# Nanobody design against a Cytophagales Rrf2 family transcriptional regulator

Target sequence: MLSKSCGYAIRGTVYLALKIPENRKVGIQELADALDVPLHFMGKIMQNLARCEIVNSTKGPHGGFFLQQTALATPVIALVEAIDGLDVFRRCALNLPNCSESNPCSLHKLIAPHRKKIYQLLCQRTVRDLMADVQSGRTNLREGALPDLS

Starting nanobody, numbered sequentially along the chain: QVQLVESGGGLVQAGDSLRLACAASGITSNILVYGWFRQAPGKEREYIARIFKESGFAYYADSVKGRYTISRDNAKNTAYLQMNSLKPEDTANYYCAAVVRLDDDEEGELTDYWGQGTQVTVSS

In silico complex, binder last:
């Protein structure tokens, strides 16, 4: 459902959240290494998040990315919107061009309620919630998706 | 391809409230985020708030948290900034911005558009 870029954006943001106590900027190379993502790709993802004010950045050779404490309240849906947009929650399961609530395909009625529940979940979960789950070991962002496992 | 026009600025006294509007025109369907920034004379432009157009989630700078509210009306393609408990330090030119996703770039390239600004002056 969520793109690979969106997954990296979420994991990258949680990584920055974990580094808040260190009170430092995180370079793009450190992010790329931690997430096992090509440097250019990671750079584009983080620049887009900064443009949306989800993460903070500083320019120059000593620049980098960081989160302020207030960014921990960012809902996960905002990360999804910034990277993928929200059309994924309305997209036809059969890829029919005119499938919608007003013109449903045969699977639309079965799938639409589940997409709505997923959307609501992502609205309710925050960066803080994901950070806490990772720190406690209670859950993963996805199956086997801890930074050291990917 | 997106044009932004701010309105609602003016002269007010400390403690007053003021509501700014930012009307968007052009290819507004590509707008991802509305934002408000301000710039006092001789100072750097300061981020204030942003709101995601589709979801409506809003974010605020610490300097205005609790006093300002950003909102939008997608039917009117307009973003708003409600400013309460204004202080002389809030005196600035206030700019609306829009973050736009480029249709021709499937890699998710984003760009910014800016309004001309509207002046807010808060006297003590």
């Amino acid at each position: 459902m969520l793109s690979k870029s969106c997954g990296y954006a979420i994991r990258g943001t949680v990584y920055l959240a974990l580094k808040i106590p260190e009170n430092r900027k995180v370079g793009i190379q450190e992010l790329a290494d931690a997430l096992d993502v090509p440097l250019h790709f990671m750079g584009k993802i983080m620049q887009n998040l900064a443009r949306c004010e989800i993460v903070n950045s500083t320019k120059g050779p000593h620049g980098g990315f960081f989160l302020q404490q207030t960014a921990l309240a960012t809902p996960v849906i905002a990360l999804v919107e910034a990277i993928d947009g929200l059309d994924v929650f309305r997209r036809c399961a059969l890829n029919l061009p005119n499938c919608s609530e007003s013109n449903p395909c045969s699977l639309h009625k079965l799938i639409a309620p589940h997409r709505k529940k997923i959307y609501q979940l992502l609205c309710q979960r925050t960066v803080r919630d994901l950070m806490a789950d990772v720190q406690s070991g209670r859950t993963n962002l996805r199956e086997g998706a801890l930074p050291d496992l990917s | 391809q997106v044009q932004l026009v701010e309105s609602g600025g003016g002269l007010v006294q400390a403690g007053d409230s003021l509501r700014l509007a930012c009307a968007a025109s052009g290819i507004t369907s590509n707008i991802l985020v509305y934002g408000w920034f301000r710039q006092a004379p001789g100072k750097e432009r300061e981020y204030i708030a942003r709101i995601f157009k589709e979801s409506g989630f809003a974010y605020y700078a610490d300097s205005v948290k609790g006093r300002y509210t950003i909102s939008r009306d997608n039917a009117k393609n307009t973003a708003y900034l409600q400013m309460n408990s204004l202080k002389p330090e809030d005196t600035a030119n206030y700019y609306c911005a829009a973050v736009v996703r480029l249709d021709d770039d499937e890699e998710g390239e984003l760009t910014d558009y800016w309004g001309q600004g509207t002046q807010v002056t808060v006297s003590s």

All structures and binding outcomes here are computed predictions, with no affinity measurements behind them.

## CDR2 and CDR3 around target E81

The first candidate, R101Y/L110D in CDR3, has far weaker predicted binding than the starting design, which remains the baseline. Binder R101 hydrogen-bonds to the backbone of target E81 and A82, while binder L110 rests against target N48 and R51. The candidate cannot be placed reliably on the target. Losing either arginine's hydrogen-bond donors or leucine's nonpolar surface could be responsible.

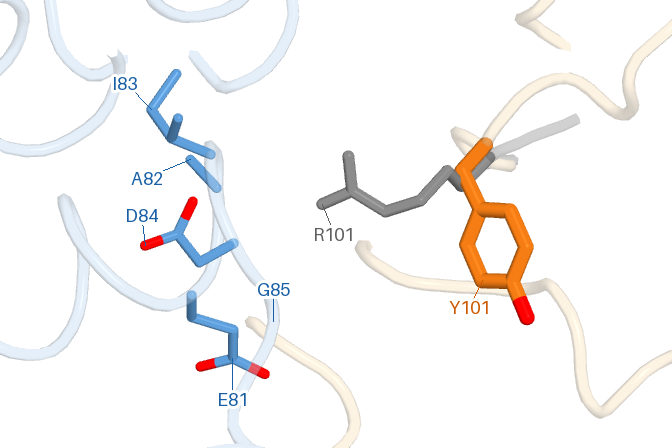
R101Y is overlaid on the earlier pose near target E81, A82 and I83, with the old side chain gray, the new one orange and target residues blue. Dashes in these pictures mark polar contacts in a single prediction; the text follows the consensus of the predictions, so the two can differ.

E54L/S55T in CDR2 is also expected to hurt badly. Binder E54 forms a salt bridge with target R90, lies against L86 and makes a backbone hydrogen bond to E81, which binder S55 also hydrogen-bonds. Leucine removes a negative charge close to target E81 but cannot keep the salt bridge, and threonine's methyl group may crowd the turn. No dependable pose emerges to separate these effects.

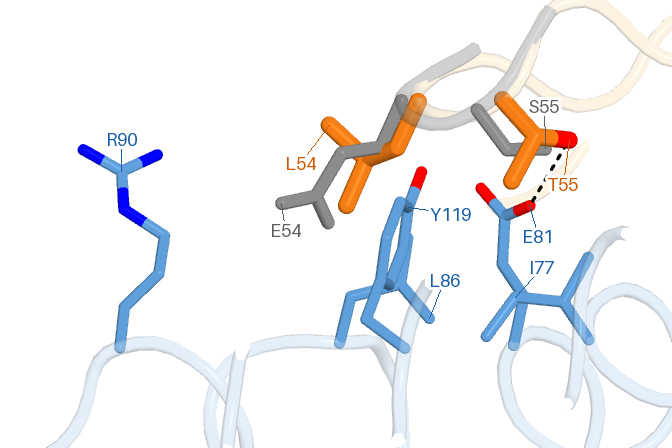
E54L and S55T are shown with target E81, L86 and R90.

With F52K/R101F, predicted binding is again sharply reduced. Binder F52, in CDR2, covers target C52, I54, A78, E81 and A82, a mostly nonpolar patch that probably suits a ring better than a charged lysine. Phenylalanine at binder position 101 also lacks arginine's side-chain donors. The binding mode becomes uncertain, and the baseline stands.

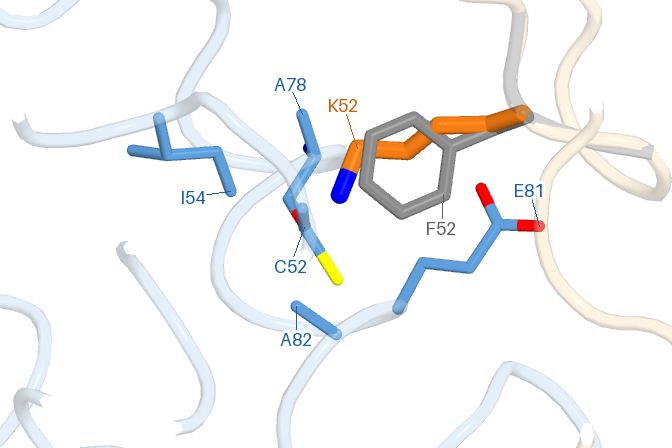
F52K is overlaid on the earlier pose among target C52, I54, A78, E81 and A82.

## The edge of CDR2 and the middle of CDR3

Y59L/E109Y improves predicted binding and becomes the baseline. In CDR2, binder Y59 sits against target T74, whereas the leucine only grazes target C52, E53 and I54. In CDR3, binder position 109 brushes target K44 as either glutamate or tyrosine. Such light contacts do not explain the gain.

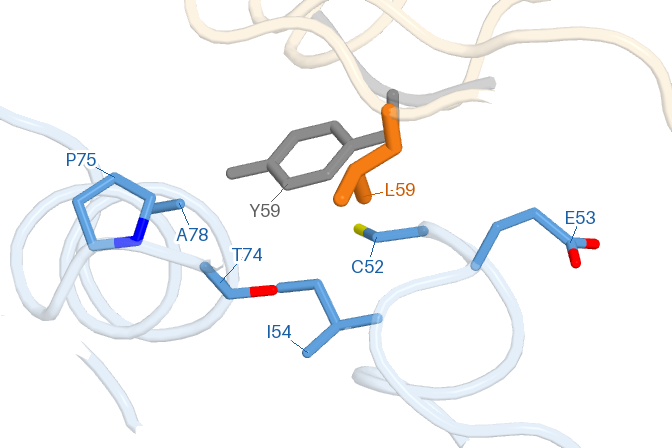
Y59L is shown with target C52, E53, I54 and T74.

E107D/Y109T leaves predicted binding about the same and is not kept. Binder E107 has a backbone hydrogen bond to target K44, while the shorter aspartate only skims K44 and N48. The threonine at binder position 109 gains a hydrogen bond to that lysine, so the changes may offset each other.

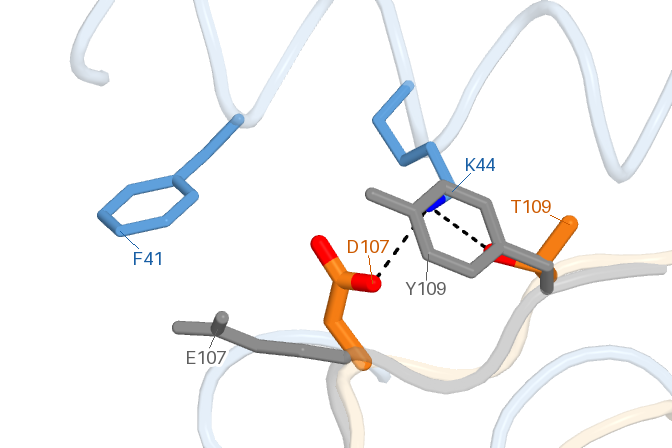
E107D and Y109T are shown beside target F41 and K44.

E106D/L110N makes little difference to predicted binding, so the baseline stays. Binder position 106 moves from faint contact with target S3 to a backbone hydrogen bond with S5. At binder position 110, asparagine stays against target N48 but trades leucine's backbone hydrogen bond with R51 for a bond to the A82 backbone. Binder R101 loses its own bond to target A82, while binder K53 gains a backbone bond to target E81 and binder V99 meets target C52. The rearrangement apparently adds little overall.

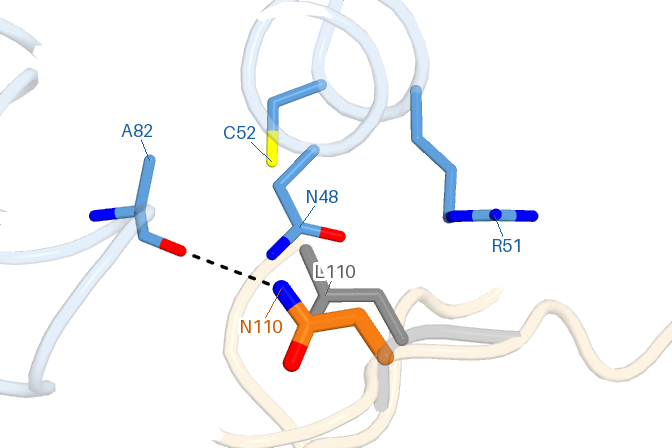
L110N is shown with target N48, R51, C52 and A82.

## CDR1 and the loop facing target K44

Predicted binding is improved by L32V/E107D, and both substitutions are carried forward. In CDR1, binder L32 has only marginal contact with target E81 and A82 in the baseline, whereas the compact valine settles against E81. Binder position 107 keeps its backbone hydrogen bond to target K44. A closer CDR1 fit is a plausible cause, though neither substitution is tested alone.

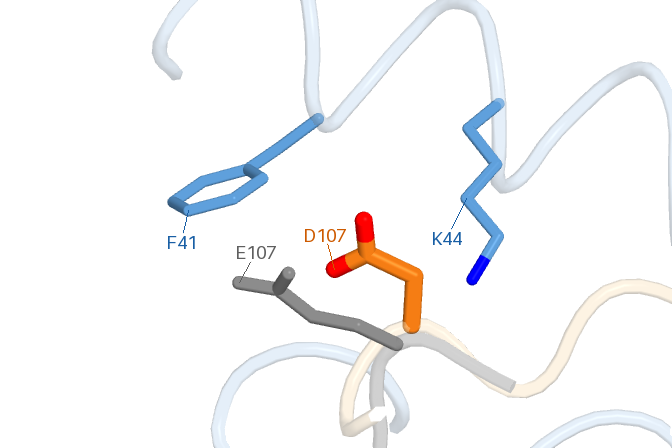
E107D is shown beside target F41 and K44.

For G108E/T111D in CDR3, predicted binding is essentially unchanged. The backbone hydrogen bond at binder position 108 shifts from target N48 to K44. Binder T111 hardly reaches target R51, while the aspartate forms a salt bridge with it. An exposed charge pair competes with water, which may be why it adds little. Neither substitution is kept.

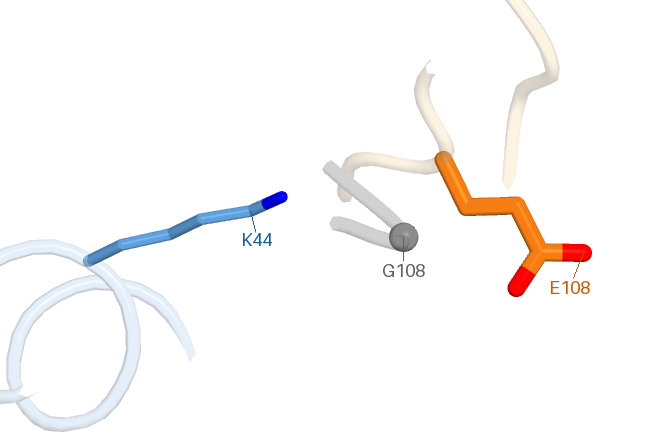
G108E is shown next to target K44.

V32I/G108P is likewise expected to bind much as the baseline does and is set aside. Isoleucine loosens the contact that binder V32 makes with target E81. Proline retains binder G108's backbone hydrogen bond to target N48 and adds contact with I83. Elsewhere, binder L59 meets target I54 as binder F52 leaves target C52, so packing gains and losses may cancel.

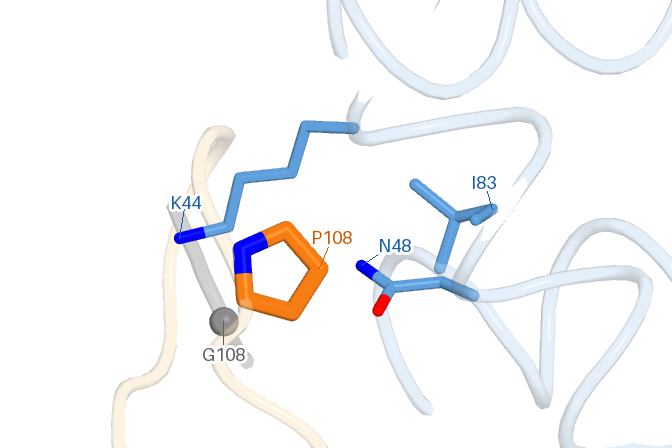
G108P is shown with target K44, N48 and I83.

## CDR2 and the flanks of the interface

R50Y/S55G in CDR2 greatly reduces predicted binding, leaving the baseline in place. Binder R50 lies along target C52 and E53, where its flexible, positive side chain complements the glutamate. Tyrosine is neutral and more rigid, and glycine removes the hydroxyl that binder S55 offers target E81. The candidate has no convincing pose, and either substitution could contribute.

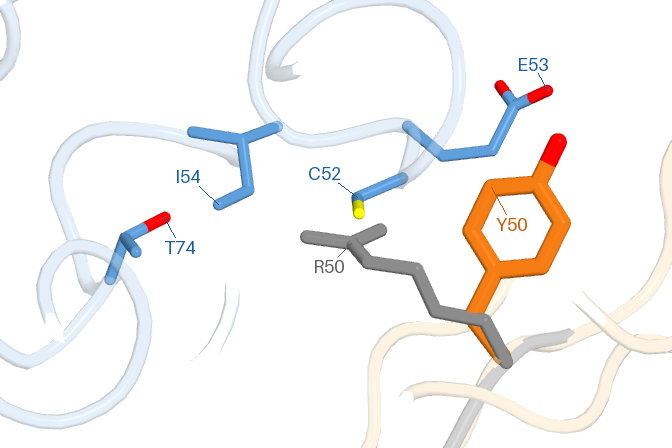
R50Y is overlaid on the earlier pose near target C52, E53, I54 and T74.

V32L/Y109E, which restores two starting residues, is expected to hurt and is dropped. Leucine extends binder V32's contact with target E81 to A82, and binder L59 gains contact with target I54. Binder Y109, which by now lies against target K44, gives way to a glutamate that forms a salt bridge there. The added contacts do not account for the decline, but a ring along the lysine's hydrocarbon chain may be worth more than a charge pair.

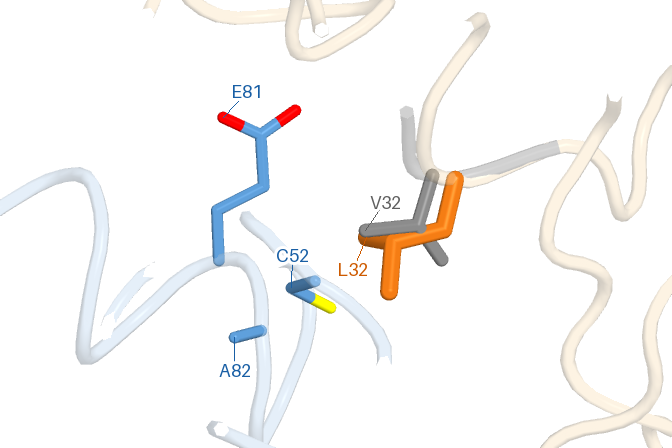
V32L is shown with target C52, E81 and A82.

Predicted binding holds steady with D107N/G108L, which is not adopted. Asparagine loses binder D107's backbone hydrogen bond to target K44. Leucine keeps binder G108's backbone bond to target N48 and reaches S5, F41 and I45. The added nonpolar contact may merely compensate for the lost bond.

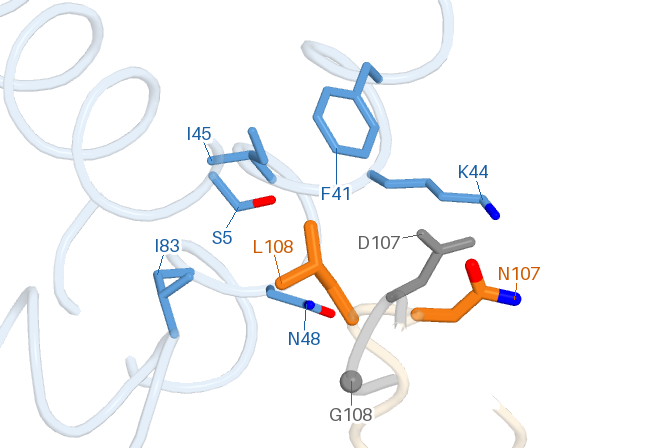
D107N and G108L are shown with target S5, F41, K44, I45 and N48.

## CDR3 along target N48, R51 and E53

E106D/D112K is expected to help and becomes the new baseline. Binder position 106 has no persistent target contact before or after. Binder D112 lies against target R51 and forms a salt bridge with it, whereas the lysine pairs with target E53. The charge reversal is the likelier source of the gain, since it alone visibly changes a contact, but it is not isolated.

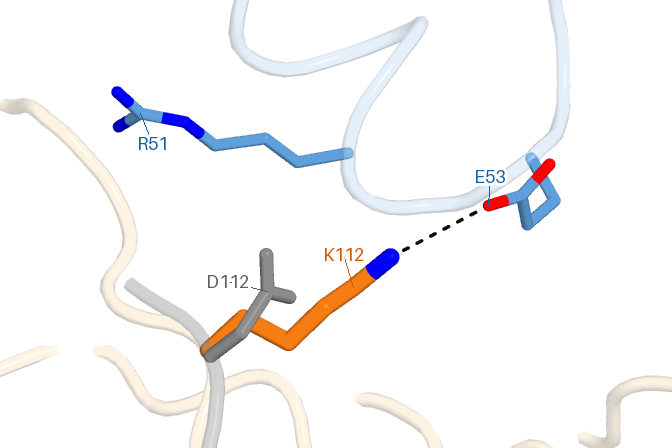
D112K is shown with target R51 and E53.

F57Y/L110N reduces predicted binding steeply and is discarded. In CDR2, tyrosine keeps binder F57's contacts with target T74 and P75 and adds A78. Asparagine preserves binder L110's backbone hydrogen bonds to target N48 and R51, adding packing against R51 and a bond to the A82 backbone. These contacts leave the drop unexplained. L110N appears earlier in a neutral candidate, which casts some suspicion on the tyrosine hydroxyl, although the baseline has since changed.

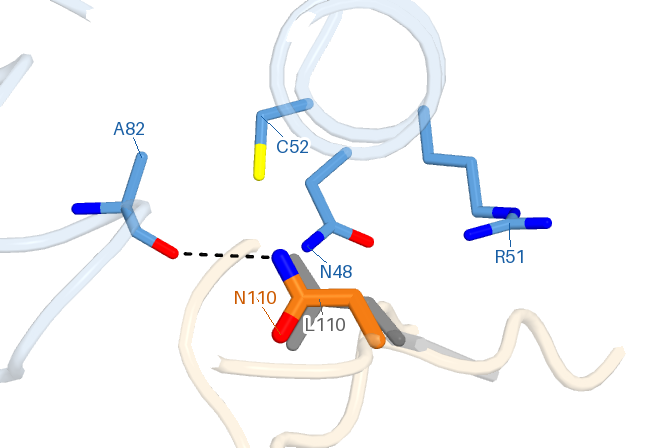
L110N is shown among target N48, R51, C52 and A82.

S55G/L110H has no appreciable effect on predicted binding, and the baseline holds. Glycine keeps binder S55's backbone hydrogen bond to target E81 but loses the side-chain bond. Histidine retains binder L110's contacts and bonds to the target A82 backbone. Binder R101 exchanges its hydrogen bonds for packing on target I83 and G85, binder G108 loses its bond to target N48, and binder R50 gains one to the target E53 backbone. The tolerance of glycine here suggests that R50Y is the more damaging half of R50Y/S55G.

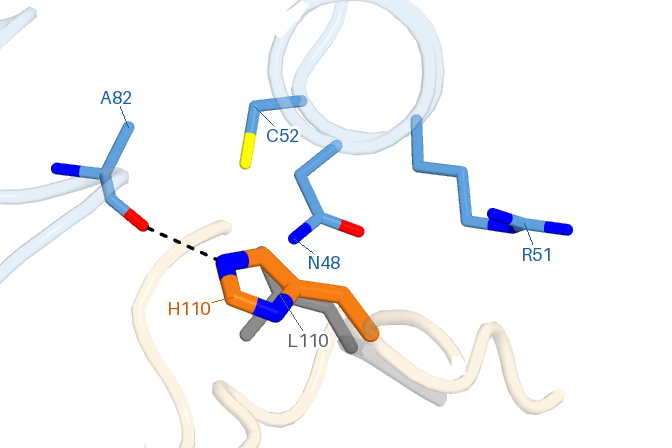
L110H is shown with target N48, R51, C52 and A82.

With V99D/R101F in CDR3, predicted binding falls far below the baseline. Binder V99 rests on target R51, and binder R101 bonds to the backbone of target E81 and A82. Aspartate could in principle pair with target R51, but no reliable pose is found. Every candidate with an aromatic residue at binder position 101 fares this way, though each carries a second substitution.

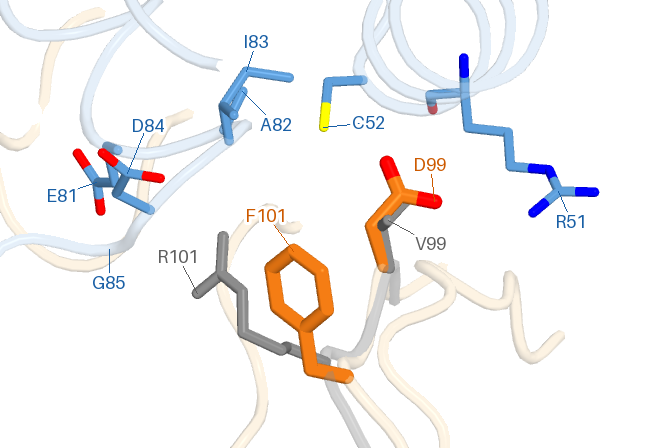
V99D and R101F are overlaid on the earlier pose near target R51, C52, E81 and A82.

## The whole interface

The best design carries L32V/Y59L/E106D/E107D/E109Y/D112K. Its predicted binding is greatly improved over the start, and its interface is modelled with confidence.

Final sequence: QVQLVESGGGLVQAGDSLRLACAASGITSNIVVYGWFRQAPGKEREYIARIFKESGFALYADSVKGRYTISRDNAKNTAYLQMNSLKPEDTANYYCAAVVRLDDDDDGYLTKYWGQGTQVTVSS

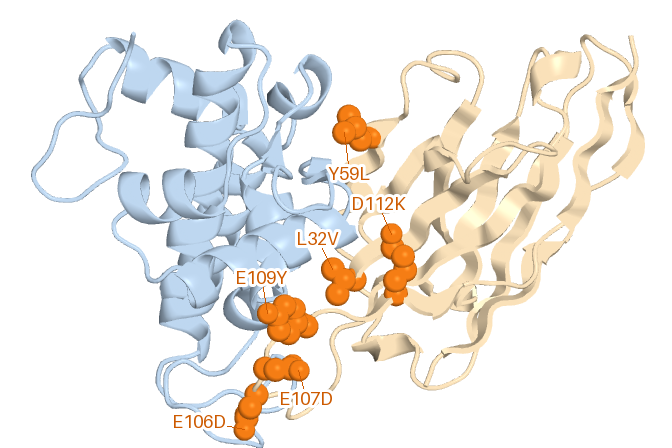
The final complex shows the target in pale blue, the binder in pale orange and side chains that differ from the start as orange spheres.

The predictions favor keeping the binder's original core: F52 on the nonpolar patch around target C52, I54 and A82, E54 paired with target R90, R50 alongside target E53, V99 against target R51, and F57 over target T74 and P75. Binder R101 supplies a long, polar side chain near the backbone of target E81 and A82.

Around that core, the favored binder has a compact valine at 32 against target E81, tyrosine at 109 along target K44, Q47 and R51, and lysine at 112 paired with target E53. Binder positions 107, 108 and 110 hydrogen-bond to target K44, N48 and R51 through the backbone and accept varied side chains in several candidates.

Judging from paired substitutions, the predictions argue against aromatics at binder positions 50 and 101, charge at 52 or 99, loss of the acid at 54 and, more tentatively, tyrosine at 57. Extra salt bridges from the binder to target K44 or R51 bring no predicted gain in the combinations tried.